Researcher: The target is the PadR N-terminal domain-containing transcription regulator from a Bacillota bacterium: MACLQDSYLKQFKKGILEIVVLKLLEGREQYGYELISALNEKSRFLEVREGTLYPLLYRLEDEKLIDTRWQQAPVRGVPKKYYAITPKGKQVLGEVSKTWFAFSAEVGAILKGDGEQT

The starting design is a 66-residue minibinder: SENEEKIAELKKQIKGLKRLKKALKKEKAREDNSLVRRLLQDQIAFVKALIQMLIAELAEAEAADN

Computed backbone of the complex, before any changes:
């Protein structure tokens, strides 16, 4: 049985991970293994593995926030999938980023007890 | 006293978080995008947990004042 704190952290990490993935793909299209590498290089907090990333990528594709492409003319073996953000994905990235920053600021102000007055 | 100030601060924080939770629920109800909705749901759950934690802290502070 997961404790209450672990449950909150898992949910928060999952939502943050979706935002960061969209941000990385806004910069350039990438293969899944490149996304895993980039995420783990940039954040010790997120701790990303294939079992976490690929279900998330599927959901983002199903919602049309990203597209998948297949590597053309692979040198050897099976072609690999790579991912690219869509125009809808860019729009949604702007919305979720704004929502995240507004939320963080408001929680911080409440917990600090009027750190900034209105 | 310091304990009375802590109790007042906790009550103010709980009230603010309850208002934030209500606003987040309202925003989620009118949001069409699945990712934005998931983010708002996670934010609501986080605020609920904070409220519960602060209510417990408040109860301990009030009991210690006796």
């Amino acid at each position: 049985m997961a404790c209450l704190q672990d449950s909150y952290l898992k949910q928060f990490k999952k939502g943050i991970l979706e935002i960061v993935v969209l941000k990385l793909l806004e910069g350039r299209e990438q293969y899944g293994y490149e996304l895993i590498s980039a995420l783990n290089e940039k954040s010790r907090f997120l701790e990303v593995r294939e079992g976490t990333l690929y279900p998330l990528l599927y959901r983002l594709e199903d919602e049309k926030l990203i597209d998948t492409r297949w590597q053309q003319a692979p040198v050897r073996g099976v072609p690999k999938k790579y991912y690219a953000i869509t125009p809808k994905g860019k729009q949604v990235l702007g919305e979720v980023s704004k929502t995240w920053f507004a939320f963080s600021a408001e929680v911080g102000a409440i917990l600090k007890g009027d750190g900034e007055q209105t | 006293s310091e304990n009375e100030e802590k109790i007042a601060e906790l009550k103010k924080q709980i009230k603010g978080l309850k208002r934030l939770k209500k606003a987040l629920k309202k925003e989620k109800a009118r949001e069409d995008n699945s990712l934005v909705r998931r983010l708002l749901q996670d934010q609501i759950a986080f605020v609920k947990a904070l409220i519960q934690m602060l209510i417990a802290e408040l109860a301990e502070a009030e009991a210690a004042d006796n």

How does it sit?

Modeller: Two binder helices lie against a largely helical surface. The first rests Leu17, Leu20 and Leu24 on the stretch from target Phe103 to Ile110. The second runs from Leu35, beside target Val92 and Val96, to Ala49, beside target Tyr8. Every structure and outcome here is a computed view of the interface, not a laboratory measurement.

Researcher: Call the best design so far the reference. Would the binder variant Leu35→Phe/Arg38→Trp improve on it?

Modeller: No, it is a predicted setback. Both positions are on the second helix. Phe35 reaches target Leu22 and Leu60 but loses Val96, while Trp38 gives up arginine's salt bridges to target Glu18 and Glu63. Either swap could be responsible.

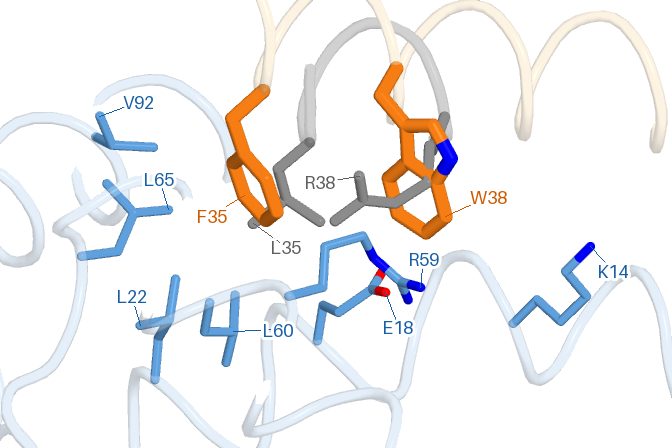
Leu35→Phe/Arg38→Trp near target Glu18, Arg59 and Leu65, with old side chains gray, new ones orange and target residues blue. Dashes in these pictures mark polar contacts in a single prediction; the text goes by what most predictions agree on, which may be fewer bonds.

Researcher: Is Arg38→Gln alone an upgrade?

Modeller: No, a predicted downgrade. Neutral glutamine forms neither salt bridge and only grazes target Gln11. Those charge pairs apparently outweigh any repulsion between arginine and nearby target Arg59.

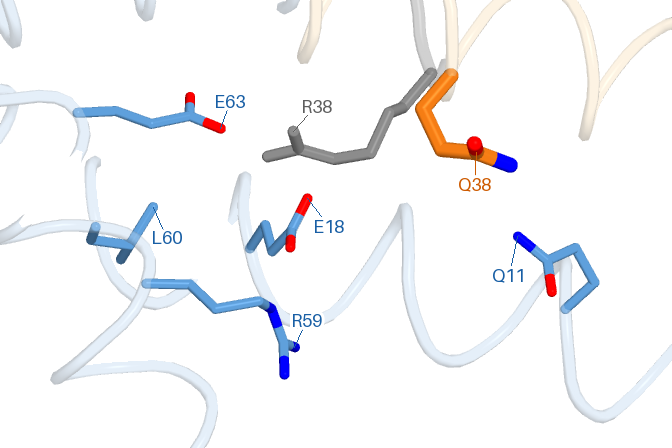
Arg38→Gln with target Gln11, Glu18, Arg59 and Glu63.

Researcher: Would Lys12→Arg/Gln52→Glu disrupt binding?

Modeller: No, modelled binding looks undisturbed. Lys12, on the first helix, only brushes target Asp114, and arginine finds no lasting partner. Position 52, on the second, has none before or after.

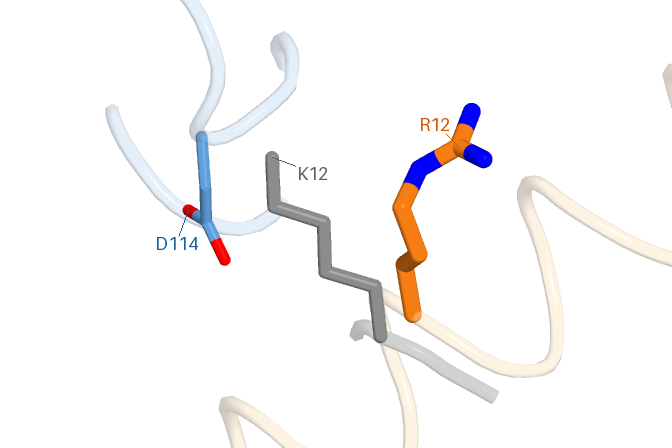
Lys12→Arg with target Asp114.

Researcher: Would you expect Leu35→Gly/Leu40→Trp to loosen the hold?

Modeller: Yes, the predicted hold loosens greatly, and the variant cannot be placed reliably. Leu35 nestles against target Glu18, Leu65, Val92 and Val96, and Leu40 against Thr99. Glycine may leave a hollow and tryptophan may crowd its neighbours, but the effects are inseparable here.

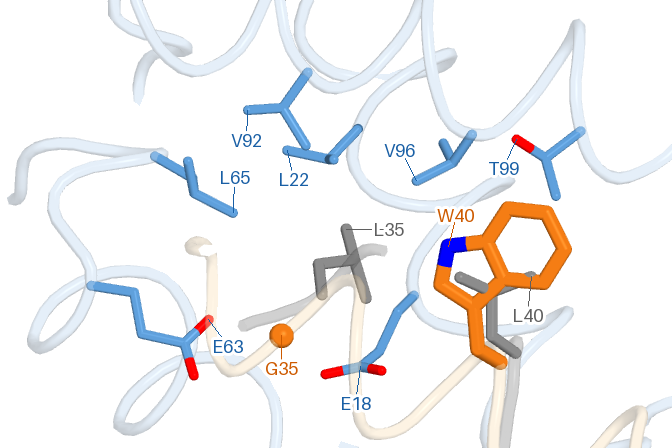
Leu35→Gly/Leu40→Trp laid onto the reference pose, with target Leu65, Val92, Val96 and Thr99.

Researcher: True or false: Ala49→Gly/Gln52→Ala would boost affinity.

Modeller: False; predicted affinity stays level. Alanine's contact with target Tyr8 fades to glycine's light touch on Leu4 and Tyr8, and position 52 stays unengaged. That small methyl contact seems dispensable.

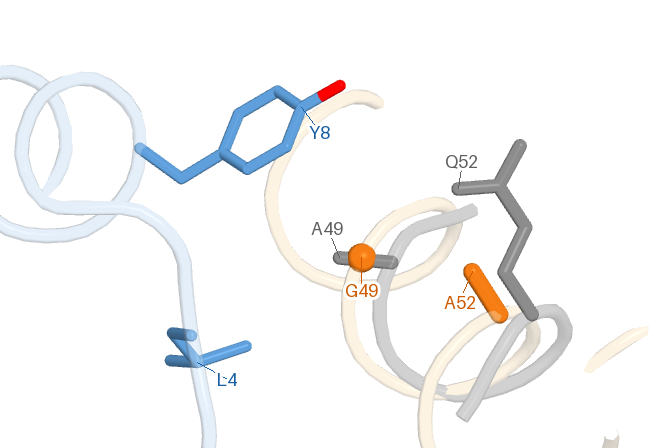
Ala49→Gly/Gln52→Ala with target Leu4 and Tyr8.

Researcher: Would Lys12→Ile/Phe46→Gln improve on the reference?

Modeller: No, the prediction is a setback. Ile12 stays peripheral. Gln46, midway along the second helix, keeps target Phe12 and Phe103 and adds Gln11, but a polar amide probably suits those rings less than phenylalanine does.

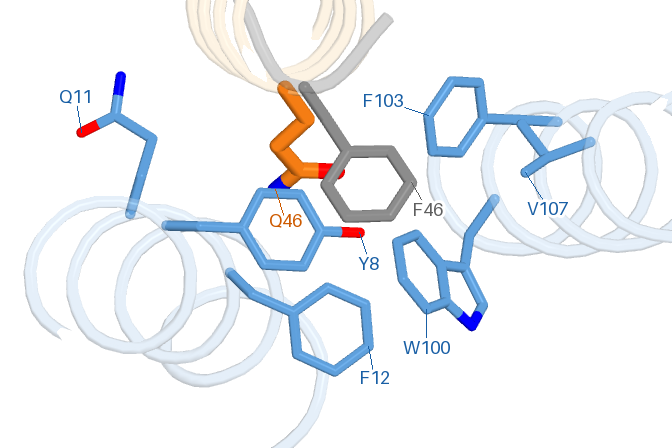
Phe46→Gln with target Gln11, Phe12 and Phe103.

Researcher: Is Arg38→Met an upgrade?

Modeller: No, it is computed as a downgrade. Methionine still leans on target Arg59 but cannot pair with the glutamates. A long side chain without the charge seems insufficient.

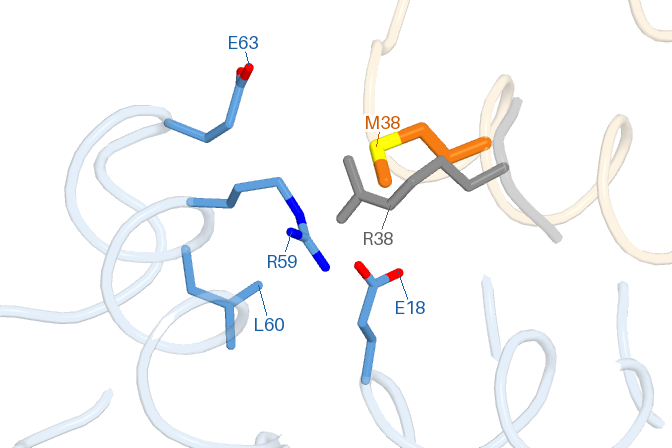
Arg38→Met with target Glu18, Arg59 and Glu63.

Researcher: Would Asn33→Ser disrupt binding?

Modeller: No, predicted binding is about the same. Asn33, in the loop between the helices, rests on target Val92, whereas the shorter serine just skims Val92 and Glu95. This edge contact appears to matter little.

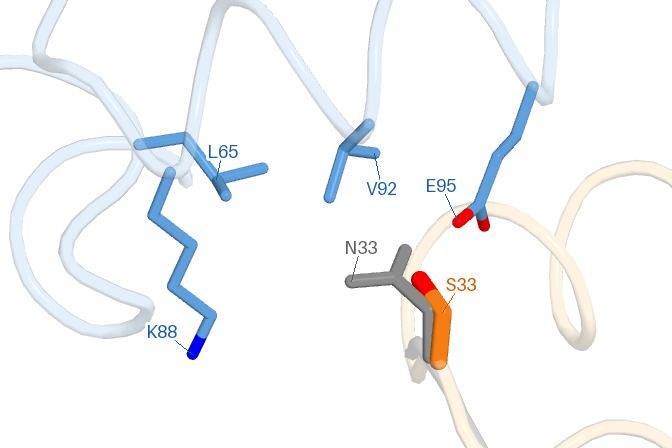
Asn33→Ser with target Val92 and Glu95.

Researcher: Would Leu24→Ala/Leu35→Gly loosen the hold?

Modeller: Yes, it is expected to loosen. Ala24 falls short of target Phe103, and Gly35 loses leucine's whole cluster, keeping only a faint touch on target Glu63. Lost hydrophobic burial at either site could explain it.

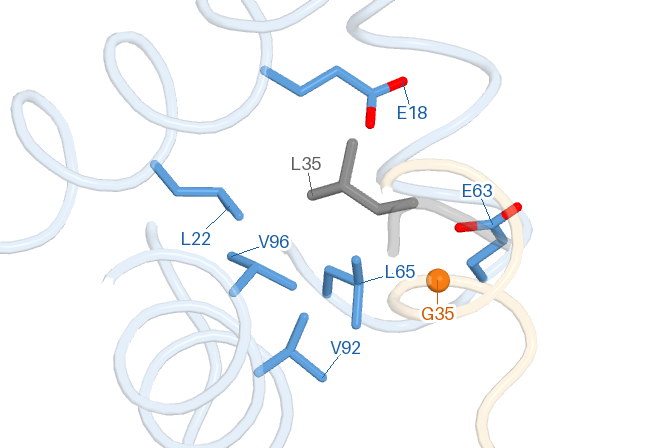
Leu35→Gly with target Glu63, Leu65, Val92 and Val96.

Researcher: True or false: Asp42→Ala would boost affinity.

Modeller: True, predicted affinity rises, and this becomes the reference. Aspartate lies against target Gln11 and Phe12; alanine keeps only Phe12. Farther along the second helix, binder Ala45, Lys48 and Gln52 now meet target Gln11, Tyr8 and Gln5, respectively. Removing a charge beside an aromatic ring plausibly lets the helix settle closer.

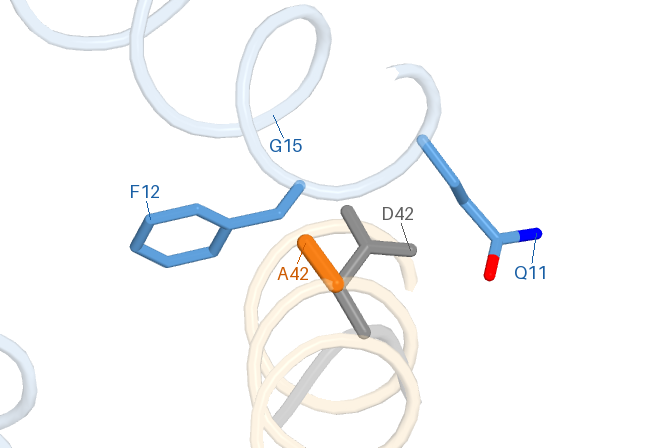
Asp42→Ala with target Gln11, Phe12 and Gly15.

Researcher: Would Leu35→Lys/Gln43→Ile improve on that reference?

Modeller: No, it is a severe predicted setback, with no trustworthy binding arrangement. Lysine would bring a charge into leucine's mostly greasy niche, a likely cost. Isoleucine also replaces the glutamine lying on target Phe103, so the cause is uncertain.

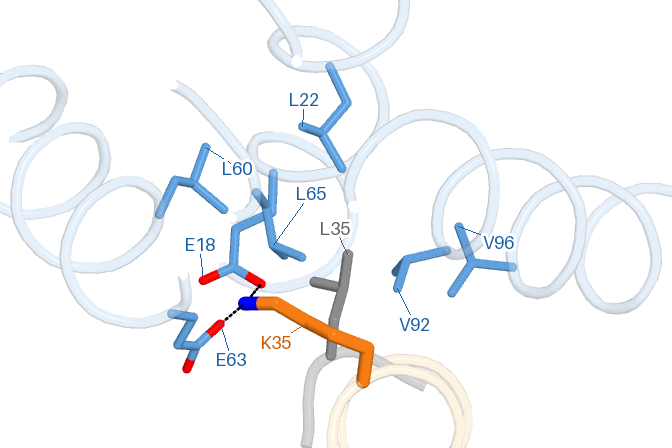
Leu35→Lys with target Glu18, Leu65, Val92 and Val96.

Researcher: Is Phe46→Met/Leu50→Ala an upgrade?

Modeller: No, a large computed downgrade. Met46 still meets target Phe12 and Phe103, while Ala50 loses leucine's glancing contacts with target Val107 and Leu111. Losing a ring and nearby bulk may leave a cavity, though the contacts hardly explain so large a fall.

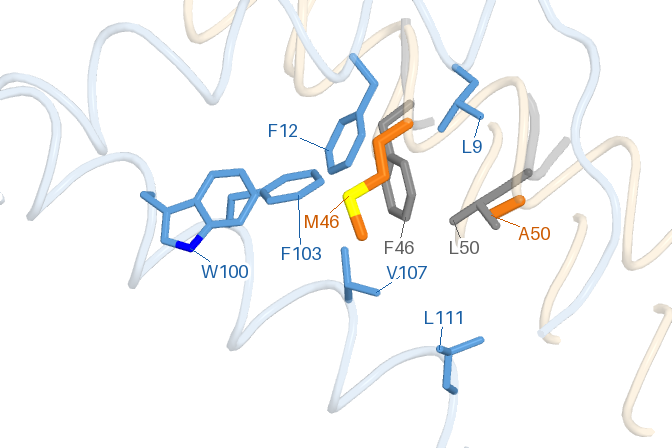
Phe46→Met/Leu50→Ala with target Phe12, Phe103, Val107 and Leu111.

Researcher: Would Val36→Met/Ala49→Phe disrupt binding?

Modeller: No, modelled binding improves, and both swaps join the reference. Valine touches only target Val96, whereas methionine also spans Glu95 and Thr99. Phe49 offers a larger surface to target Tyr8 and Leu9, which alanine touches in the outgoing reference. Fuller packing at either end of the second helix may account for the gain.

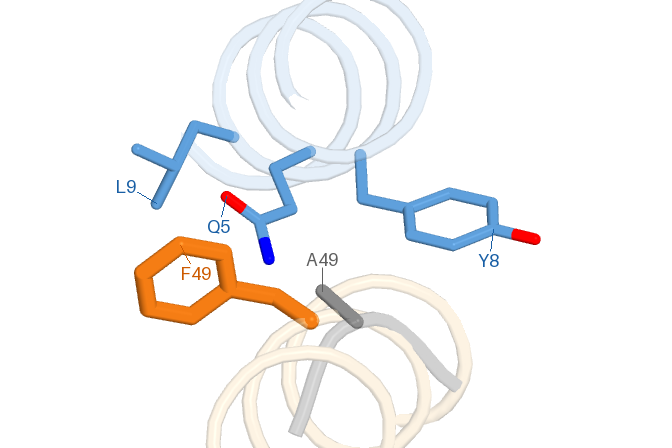
Ala49→Phe with target Gln5, Tyr8 and Leu9.

Researcher: Would Arg19→His/Phe46→Ile loosen the hold?

Modeller: Yes, the predicted hold weakens. Position 19, on the first helix, stays clear of the target. Ile46 adds target Trp100 to Phe12 and Phe103, yet a branched side chain probably fits these rings less well than a flat one.

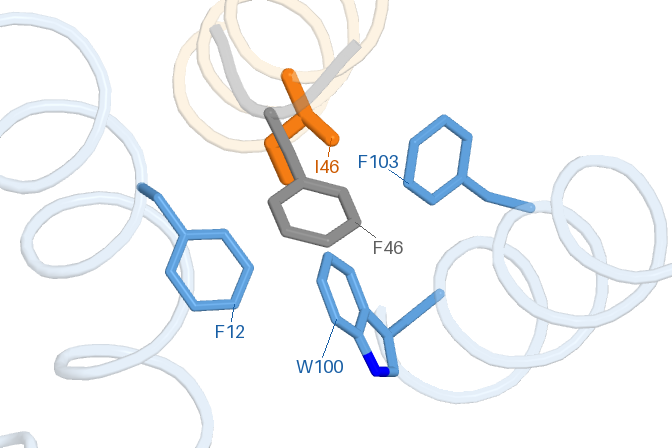
Phe46→Ile with target Phe12, Trp100 and Phe103.

Researcher: True or false: Leu17→Tyr would boost affinity.

Modeller: False; predicted affinity drops sharply. Tyrosine keeps leucine's contact with target Ile110 and adds packing and a backbone hydrogen bond at Val107. However, binder Gln13 stops packing against target Leu111. The larger ring may shift the first helix, though the contacts only partly explain the drop.

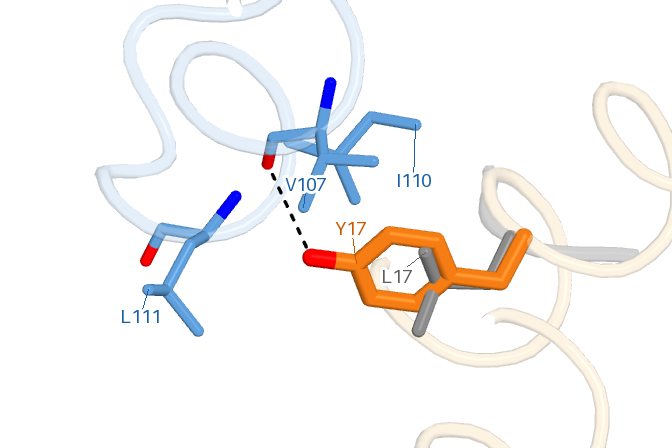
Leu17→Tyr with target Val107, Ile110 and Leu111.

Researcher: Would Arg19→Tyr/Phe46→Tyr improve on the reference?

Modeller: No, the predicted change is lateral, so neither swap is kept. Position 19 remains unengaged, and Tyr46 preserves the contacts with target Phe12 and Phe103. That fits a preference for an aromatic ring here.

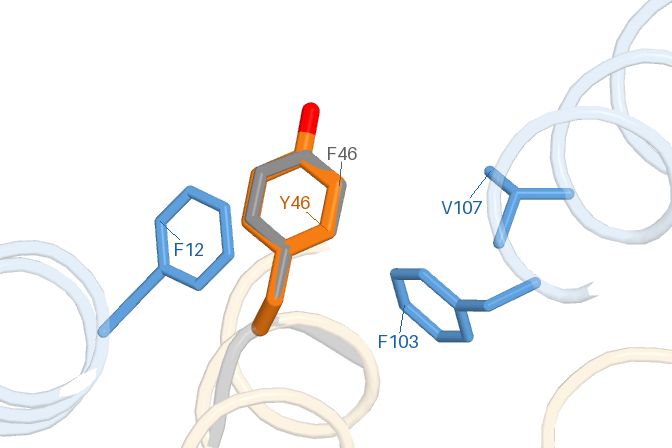
Phe46→Tyr with target Phe12, Phe103 and Val107.

Researcher: Is Ser34→Lys/Gln43→Met an upgrade?

Modeller: Yes, a predicted upgrade, and the new reference. At the start of the second helix, lysine lies against target Glu63, which serine scarcely reaches. Met43 extends glutamine's Phe103 contact to target Thr99 and Trp100. A positive charge near glutamate and a nonpolar chain among rings could each help.

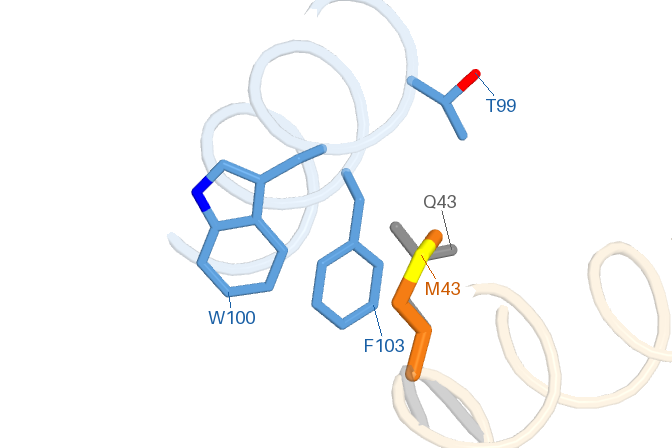
Gln43→Met with target Thr99, Trp100 and Phe103.

Researcher: Would Met43→Val disrupt binding?

Modeller: No, computed binding looks undisturbed, and methionine stays. Valine loses target Thr99 but keeps Trp100 and Phe103, suggesting that methionine's extra reach is optional.

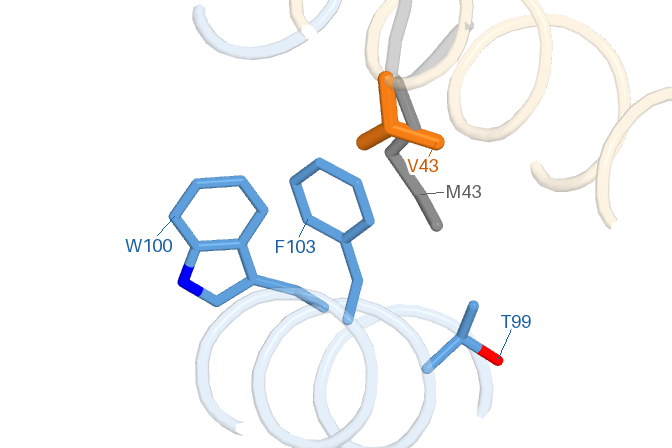
Met43→Val with target Thr99, Trp100 and Phe103.

Researcher: Which design comes out best?

Modeller: The one carrying Ser34→Lys/Val36→Met/Asp42→Ala/Gln43→Met/Ala49→Phe. It is predicted to bind far better than the start, with a confidently modelled interface. Its sequence is: SENEEKIAELKKQIKGLKRLKKALKKEKAREDNKLMRRLLQAMIAFVKFLIQMLIAELAEAEAADN

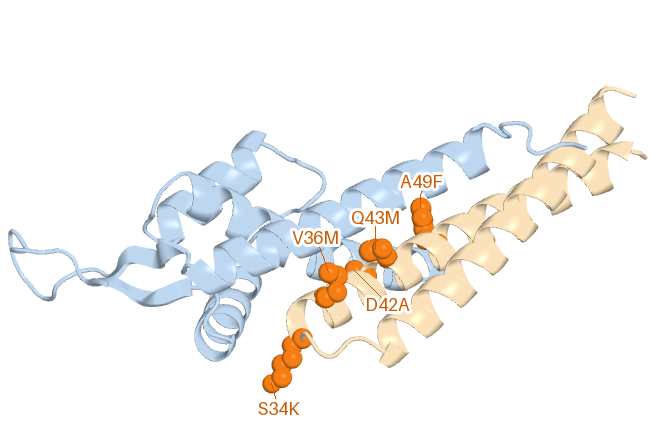
The final complex, target pale blue and binder pale orange, with side chains that differ from the start as orange spheres.

Researcher: What does this target want from a binder?

Modeller: The predictions favor a largely hydrophobic second helix with a charged anchor. Keep Arg38 for target Glu18 and Glu63, and small, uncharged Ala42 against target Phe12 and Gly15. On the first helix, keep Leu17 against target Ile110. Single swaps support those three choices.

Paired swaps suggest leucine at binder position 35 beside target Val92 and Val96, phenylalanine or tyrosine at 46 against target Phe12 and Phe103, and methionine or valine at 43 beside target Trp100. Lys34, Met36 and Phe49 belong to favored pairs, though their individual contributions are unknown.

The predictions argue against a neutral residue at 38, aspartate at 42 and tyrosine at 17. Less certainly, avoid glycine or lysine at 35, losing the ring at 46, and trimming Leu24 or Leu50. Extra contacts alone do not signal a gain; the side chain's size and chemistry must suit its patch.